# Nanobody variants against Siphonobacter fumarate hydratase

The starting design was a 123-residue nanobody set against helices and loops of fumarate hydratase from Siphonobacter.

Target sequence: MKIAAVLSGEVIDSTTLKIPERKKLQKNLEDLFHRLGGKNPLNLKLPFEVFRGDRFLGIVDTPAESLRVALLIRAYLKSDFYSGQSLDARISIGMGTITYRSPNVGESDGEAFQASEQLITGMKKHPNRVEVKSPWKAFDDELNTGLVLLETIVSRWTGPQADIMYLKLLGHTEVTISGMLGITQSAVNQRSTAACWNAVDRFTKRFHQVTLHYSK

Starting nanobody: DVQLVESGGGLVQPGGSLRLSCAASGFTSSIESMSWFRQAPGKEREFIGAIIWSDDTTYYADSEKGRFTISRDNSKNTLYLQMNSLRPEDTAVYYCAALTRDTRLGRYLTVYWGQGTLVTVSS

Predicted structure:
Amino acid sequence: MKIAAVLSGEVIDSTTLKIPERKKLQKNLEDLFHRLGGKNPLNLKLPFEVFRGDRFLGIVDTPAESLRVALLIRAYLKSDFYSGQSLDARISIGMGTITYRSPNVGESDGEAFQASEQLITGMKKHPNRVEVKSPWKAFDDELNTGLVLLETIVSRWTGPQADIMYLKLLGHTEVTISGMLGITQSAVNQRSTAACWNAVDRFTKRFHQVTLHYSK
Amino acid sequence: DVQLVESGGGLVQPGGSLRLSCAASGFTSSIESMSWFRQAPGKEREFIGAIIWSDDTTYYADSEKGRFTISRDNSKNTLYLQMNSLRPEDTAVYYCAALTRDTRLGRYLTVYWGQGTLVTVSS
């Protein structure tokens, strides 16, 4: 049986947004998922659905990439400097089989969907904003431990840092980011260092490698 | 419907010049910068330079300083790349990109890409 990842997400504190703002958030998330699924450096197929303006559900058929996708979504939301505040999301990563795949992702079923749903429901009680549930207890224990440590980093990203992290997670070099943002390469490096990119990159790559090992 | 359309590519002899254009349309969000990239066959996409839309400040990759000039036309939302003293190694597909940020809720950072225009430098 082939293992996939299912991401379930909720935008944090979205209930403070007025109706027009929530509709715009929904459109922006839909546009993000479309771009991640096509004409981006990742070249991933990401059949995601956005509903109720502030929730999303989707499949990452390459489960080793699921953390990178989760961090991309969070960096995207955190880069928004709305009224001196940024948004964020709570994201569960459920891994397992998919037994029924619907054109409407929310009507799909399987182990990965069940794991993702069970996990996201309980995550409101937790300080962590990314958690994984898979068929493998040792995997879950070790990677969720790493995610606890990672959260101490990601939760502190400022908007300018999240801009850098988003573009780096898309695969852009610091030279490119410097030119695109109109800031010096030294400033890009300083923000990247302050955002702890080396740790983020190292753990994301480790998550990728361990997931490949377990999902053989 | 966001579109970036490059034009001005073609065949040019070594030592020649070309001016590429990128017409930007359909943007409802604020353009922060526009950039030129290129991709030679079998190579990774390479950054050439960028222009900051608000003040026309330009930034170039070190390897491209002196031969290429980025400019724009404020009235037409058009980006230009002037390429001089062209060499066979400049043969590539040239892409423009736009970095945008919505100025309201949904101030999300987005990168848009054009389809590219081919430049061939050959005798």
């Amino acid at each position: 049986m082939k293992i996939a990842a299912v991401l379930s997400g909720e935008v944090i504190d979205s209930t403070t947004l007025k109706i027009p703002e929530r509709k715009k958030l929904q459109k922006n998330l839909e546009d993000l998922f479309h771009r991640l699924g096509g004409k981006n450096p990742l070249n991933l197929k990401l059949p995601f659905e956005v509903f109720r303006g502030d929730r999303f559900l989707g499949i990452v058929d390459t489960p080793a990439e699921s953390l990178r996708v989760a961090l991309l979504i969070r960096a995207y939301l955190k880069s928004d400097f709305y009224s001196g505040q940024s948004l964020d999301a709570r994201i569960s990563i459920g891994m397992g089989t998919i037994t029924y795949r619907s054109p409407n992702v929310g009507e799909s079923d399987g182990e990965a969907f069940q794991a993702s749903e069970q996990l996201i429901t309980g995550m409101k009680k937790h300080p962590n904003r990314v958690e994984v549930k898979s068929p493998w207890k040792a995997f879950d224990d070790e990677l969720n431990t790493g995610l606890v440590l990672l959260e101490t980093i990601v939760s502190r990203w400022t908007g300018p840092q999240a801009d850098i992290m988003y573009l780096k997670l898309l695969g852009h070099t610091e030279v490119t980011i410097s030119g695109m943002l109109g800031i010096t390469q030294s400033a890009v490096n300083q923000r990247s260092t302050a955002a702890c990119w080396n740790a983020v990159d190292r753990f994301t790559k480790r998550f990728h490698q361990v997931t490949l090992h377990y999902s053989k | 419907d966001v579109q970036l359309v490059e034009s001005g590519g073609g065949l040019v002899q070594p030592g020649g010049s070309l001016r590429l254009s990128c017409a930007a349309s359909g943007f409802t969000s604020s353009i922060e910068s526009m950039s030129w990239f290129r991709q030679a066959p079998g190579k990774e996409r390479e950054f050439i330079g960028a222009i900051i839309w608000s003040d026309d400040t330009t930034y170039y990759a070190d390897s491209e300083k002196g031969r290429f000039t980025i400019s724009r036309d404020n009235s037409k939302n058009t980006l230009y790349l002037q390429m001089n003293s062209l060499r066979p190694e400049d043969t590539a597909v040239y892409y423009c990109a736009a970095l945008t940020r919505d100025t309201r809720l949904g101030r999300y950072l987005t990168v848009y890409w054009g389809q590219g225009t081919l430049v061939t430098v050959s005798s």

Every structure here was predicted, and every outcome was computed from those structures rather than measured. Numbering is sequential along each chain and follows no antibody scheme.

The binder's CDR1, CDR2 and neighbouring framework covered the target from Val175 to Gly182. In CDR3, Leu99 rested on target Met180, and Leu109 on target Asp163, Tyr166 and Leu167. Binder Arg101 and Asp102 formed salt bridges with target Asp163 and Lys24, respectively, while Thr110 hydrogen-bonded to target Arg35.

## CDR3 and the target surface beneath it

The first design, L99V+R101K+L109F, underperformed the start in silico. It shortened the side chain on target Met180, kept a positive charge at 101 and put an aromatic ring where leucine had met target Leu167. No reliable pose emerged, so poorer packing was only a possible explanation.

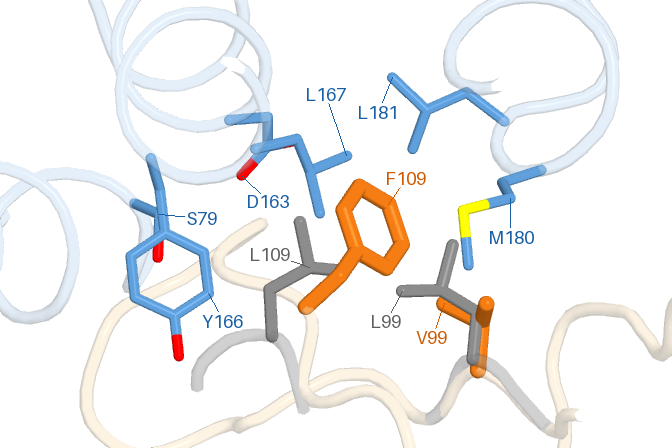
L109F and L99V laid onto the earlier pose, with old side chains gray, new ones orange and target residues, including Leu167 and Met180, blue. Throughout, dashed lines are the polar contacts of just the one model drawn; the text goes by what most predictions agree on, which may be fewer bonds.

With L99I+L105Y+T110W, the modelled interface also deteriorated, and the start remained the running best. Leu105 had touched target Leu17 and Glu21, and Thr110 had bonded to target Arg35. Aromatic replacements may have been too bulky, although the binder's placement was too uncertain to tell.

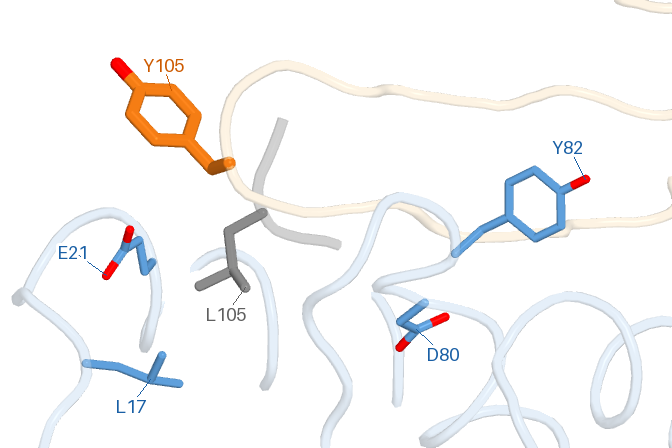
L105Y with target Leu17, Glu21, Asp80 and Tyr82.

T103R+Y108P+T110S outperformed the start in silico by a wide margin and became the running best. Where Thr103 had lacked a steady partner, arginine formed a salt bridge with target Asp80 and hydrogen-bonded to its backbone. Pro108 kept tyrosine's contacts with target Asn28 and Tyr76, exchanging Leu77 and Asp80 for Phe81, and Ser110 retained the bond to target Arg35. Binder Leu105 lost target Glu21. The new charge pair or a loop stiffened by proline may have helped, but their effects could not be separated.

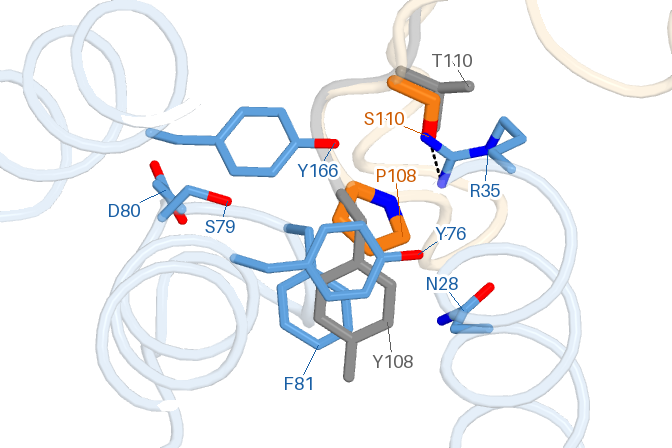
Y108P and T110S with target Asn28, Arg35, Tyr76 and Phe81.

Adding R101K+R107S+V111D improved the modelled interface, and these mutations were carried forward too. Val111 had only grazed the target, whereas Asp111 formed a salt bridge and a backbone hydrogen bond with target Arg35 and bonded to Tyr166. A carboxylate plausibly suited that pairing of positive charge and hydroxyl. Lys101 kept the salt bridge to target Asp163 and added a hydrogen bond to Ser79. Ser107, replacing a loosely engaged arginine, bonded backbone to backbone with target Asp80.

Elsewhere, binder Gly106 and Leu109 gained backbone hydrogen bonds to target Lys24 and Ser79, respectively, while some contacts with target Val175, Gly179 and Gly182 disappeared.

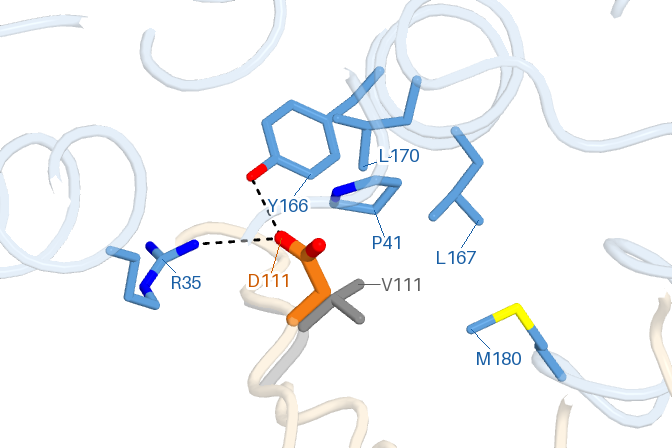
V111D with target Arg35, Tyr166, Leu167 and Met180.

## The Met180 patch and the Arg35 site

Y59H+L99E+D111Q fell far short of this running best in silico and gave no dependable pose. Leu99 had nestled among target Leu167, Met180 and Leu181, a nonpolar setting likely to disfavor glutamate. Glutamine at 111 also removed the charge that had paired with target Arg35, and histidine replaced the tyrosine covering target Gly179 and Gly182.

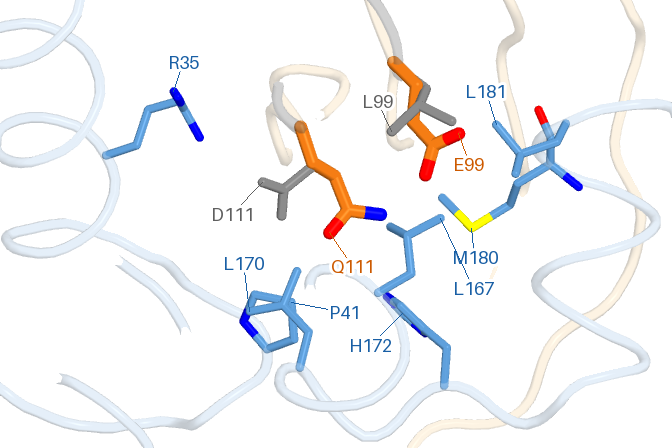
D111Q and L99E laid onto the earlier pose, with target Arg35, Leu167 and Met180.

The modelled interface deteriorated sharply with K101R+S107R+D111I, and the binder could not be placed reliably. Both arginines had been accommodated in earlier designs, so suspicion fell on isoleucine, which could not reproduce aspartate's side-chain bonds to target Arg35 and Tyr166.

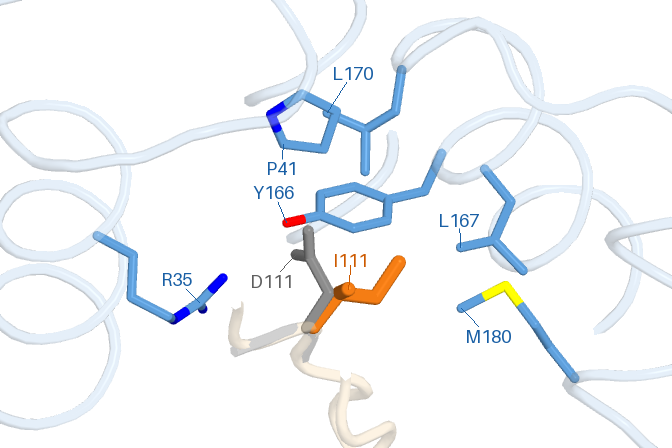
D111I laid onto the earlier pose, with target Arg35 and Tyr166.

L99F+G106Y+Y112Q underperformed heavily in silico, leaving its contacts unresolved. Gly106 had bonded through its backbone to target Lys24, and Tyr112 had lain against target Asp31 and Arg35, hydrogen-bonding to the former. Losing glycine's flexibility, losing the ring at 112 or crowding target Met180 with phenylalanine could each have contributed.

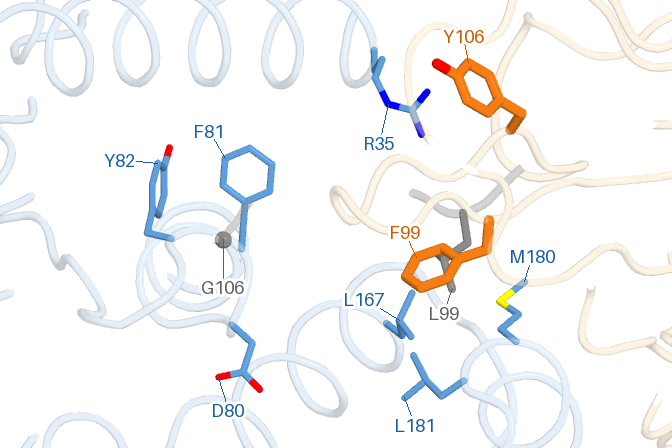
L99F and G106Y with target Phe81, Leu167 and Met180.

## The CDR3 tip and the CDR2 edge

For I52N+P108R+D111I, the modelled interface deteriorated greatly, and the pose shifted. Arg108 hydrogen-bonded to target Asn28 and the Tyr82 backbone, but gave up proline's packing against Tyr76 and Phe81. Ile111 met target Phe81 and Met180 instead of Arg35 and Tyr166. Asn52 only brushed target Gly182, and binder Ser33 lost its bond to target Met180. The new contacts apparently did not make up for the old ones.

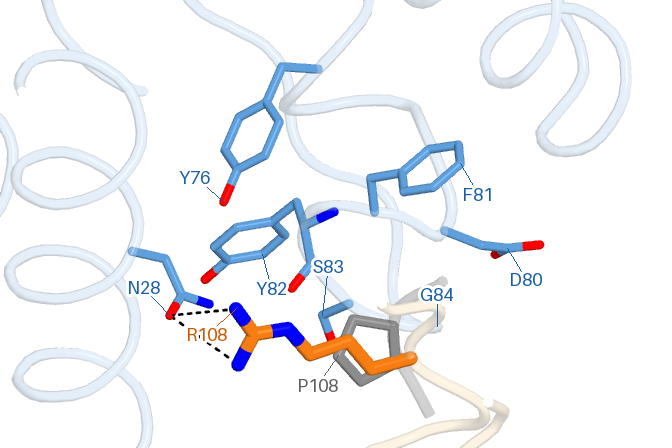
P108R, with the old binder laid onto the new pose, beside target Asn28, Tyr82 and Ser83.

G106Y+P108K+Y112E did far worse than the running best in silico. With no trustworthy pose, the cause remained open. Glycine and proline may have shaped the turn over target Lys24 and Asn28, and glutamate at 112 may have been repelled by target Asp31.

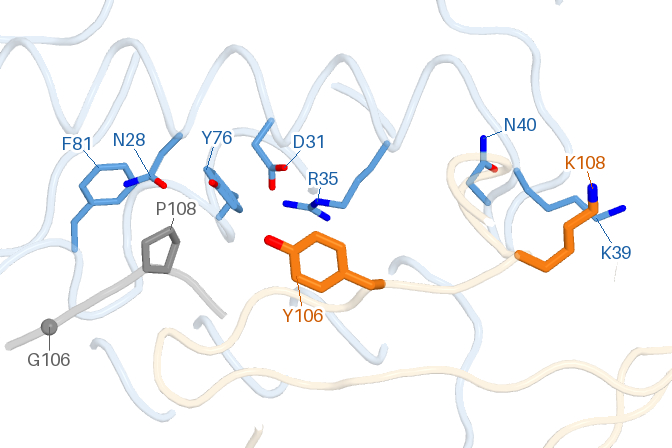
P108K and G106Y laid onto the earlier pose, with target Asn28, Tyr76 and Phe81.

A50L+R104T+G106T brought a large deterioration in the modelled interface and no settled pose. Ala50 had only skimmed target Gly179 and Met180, as Arg104 had target Ser83. Light contact need not mean spare room for leucine, and a branched threonine at 106 may have strained the backbone near target Lys24.

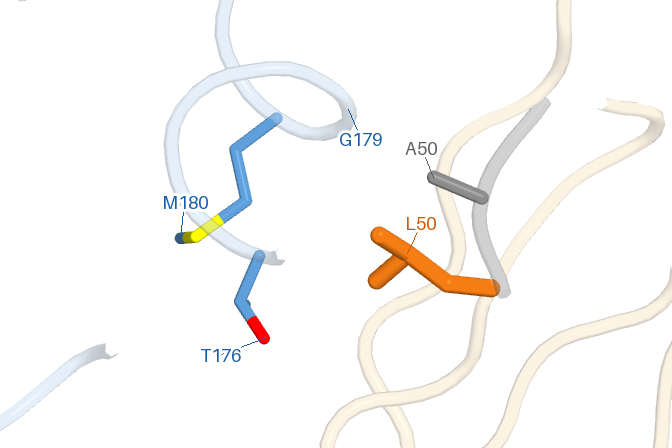
A50L with target Thr176, Gly179 and Met180.

## Binder Leu109 and its neighbours

Next, A50Y+S107L+L109K underperformed severely in silico. Leu109 had packed against target Asp163 and Leu167, and Ser107 had bonded to the target's Asp80 backbone. Lysine may have been costly to bury despite the nearby acid, or tyrosine too large at 50, but the pose was too uncertain to decide.

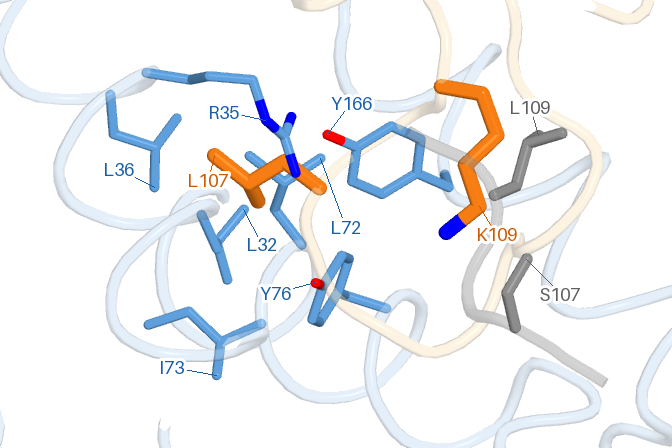
S107L and L109K laid onto the earlier pose, with target Arg35, Tyr76 and Tyr166.

After S35N+R103W+L109W, the modelled interface was much poorer, with no clear placement. In the running best, Ser35 scarcely reached target Met180, and Arg103 no longer paired with target Asp80, only brushing Leu181. Leu109 was the most engaged of the replaced residues, making tryptophan's bulk there a plausible cause.

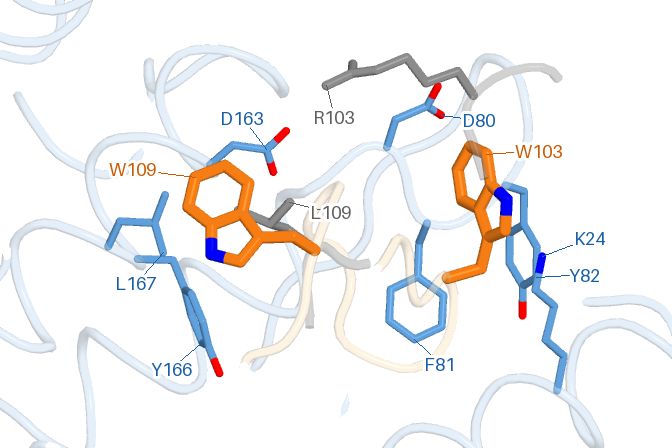
L109W and R103W laid onto the earlier pose, with target Asp80, Asp163 and Leu167.

S35P+P108L+L109D trailed the running best by a long way in silico, and its contacts could not be assigned. Aspartate at 109 would have brought like charges together at target Asp163. Proline at 35 may also have disturbed a nanobody strand, while leucine removed the backbone constraint at 108.

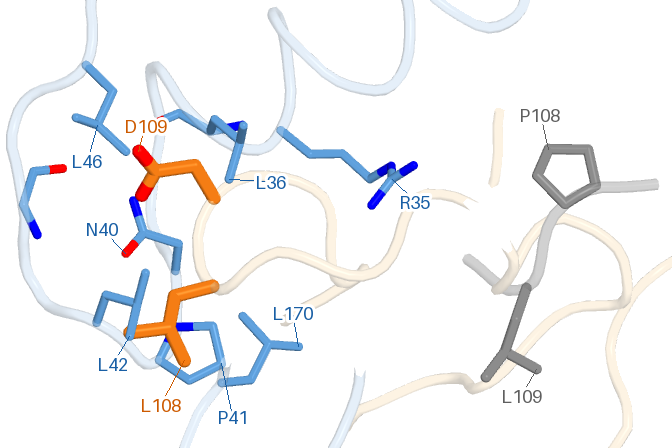
P108L and L109D laid onto the earlier pose, with target Arg35, Pro41 and Leu170.

The modelled interface deteriorated steeply with L109T+S110D+Y112K, which yielded no reliable pose. Threonine offered less nonpolar surface to target Leu167. Aspartate near target Arg35 and lysine near target Asp31 looked complementary in charge, but both replaced residues that had already hydrogen-bonded there.

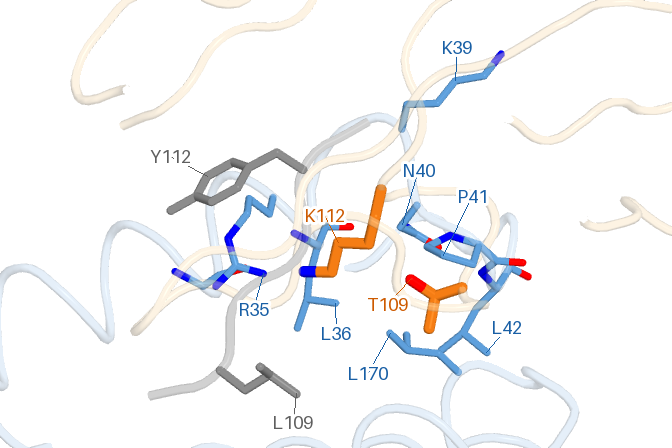
L109T and Y112K laid onto the earlier pose, with target Arg35, Lys39 and Leu170.

## The rim and the polar contacts of CDR3

E32Q+R104S+S107R performed about the same in silico, so the running best was kept. Glu32 and Arg104 had been marginal contacts, and their replacements found no steady partner. Arg107 traded serine's backbone bond with target Asp80 for a hydrogen bond to Asn28. Binder Gly106 switched from target Lys24 to Asn28, Lys101 lost target Ser79, and Trp113 gained target Lys39. These exchanges seemed to balance.

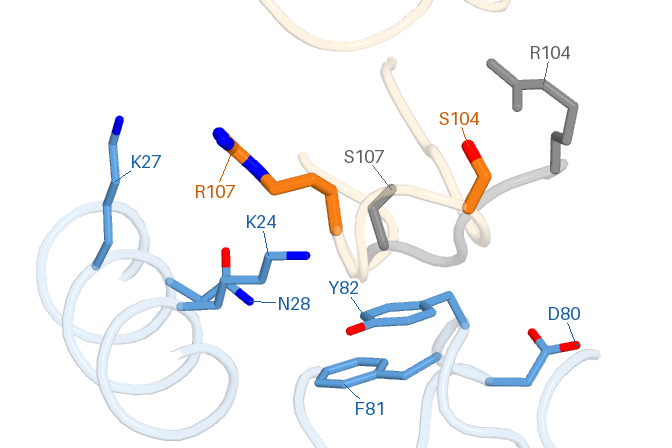
S107R and R104S with target Lys24, Asn28 and Asp80.

Y59F+S110R+D111G greatly underperformed in silico and could not be positioned with confidence. Phenylalanine preserved the ring that had covered target Gly179 and Gly182. The likelier problem lay at target Arg35, which lost its acidic partner and would have faced another arginine.

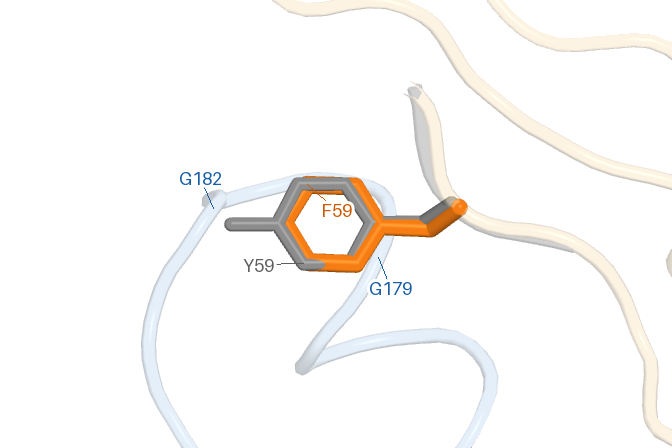
Y59F laid onto the earlier pose, with target Gly179 and Gly182.

With P108G+S110T+D111I, the modelled interface became far worse and the pose uncertain. Threonine at 110 had bonded to target Arg35 in the start, so a looser loop at 108 or the missing carboxylate at 111 seemed the more likely cause.

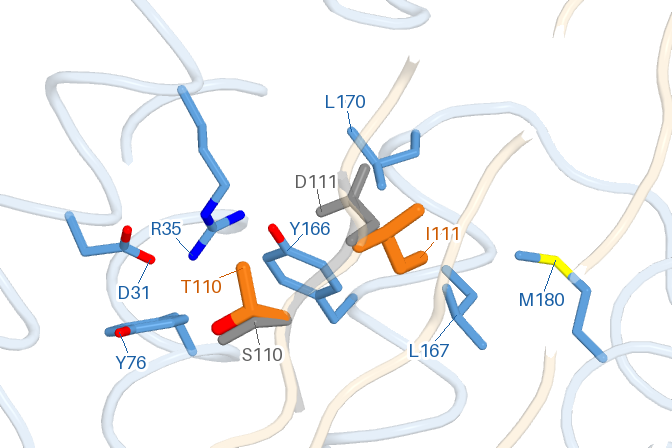
D111I and S110T laid onto the earlier pose, with target Asp31, Arg35 and Tyr166.

R104G+G106E+P108E underperformed by a large margin in silico, again without a dependable pose. It replaced the glycine beside target Lys24 and the proline against target Tyr76 and Phe81. The loop may have changed shape, or its added negative charge may have been repelled by target Asp80.

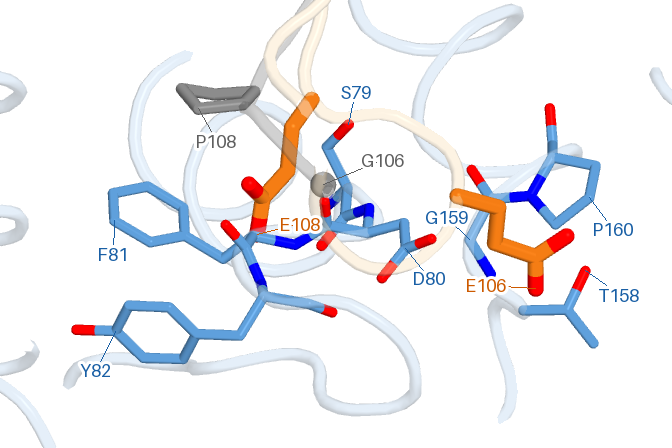
P108E and G106E laid onto the earlier pose, with target Asp80, Phe81 and Tyr82.

## The whole interface

The best design overall combined T103R+Y108P+T110S with R101K+R107S+V111D. It far outperformed the start in silico, and its interface was predicted with confidence.

Final nanobody: DVQLVESGGGLVQPGGSLRLSCAASGFTSSIESMSWFRQAPGKEREFIGAIIWSDDTTYYADSEKGRFTISRDNSKNTLYLQMNSLRPEDTAVYYCAALTKDRRLGSPLSDYWGQGTLVTVSS

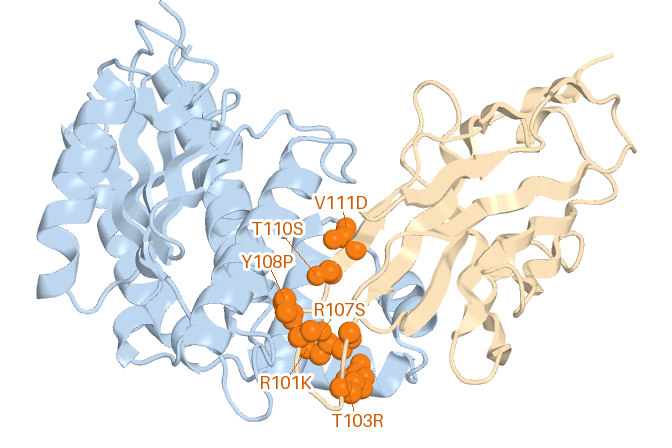
The final complex, with the target pale blue, the binder pale orange and side chains that differ from the start as orange spheres.

The predictions favored a binder with leucines at 99 and 109 against the target's Leu167 and Met180 patch, flanked by matched charges: lysine at 101 for target Asp163 and aspartate at 111 for target Arg35. A small hydroxyl side chain at 110 and tyrosine at 112 completed the site around target Arg35. At the loop tip, they favored glycine at 106 and proline at 108, the latter against target Tyr76 and Phe81. Outside CDR3, binder Ser33, Phe37, Phe47, Ile52, Tyr59 and Trp113 held the target from His172 to Gly182, mostly through nonpolar packing.

Binder positions 32, 104 and 107 appeared more tolerant. The predictions disfavored designs that put charge or aromatic bulk at 99 or 109, enlarged Ala50, removed the acid at 111, or replaced Gly106, Pro108 or Tyr112. Because mutations always came in groups, each single-position preference remained an inference.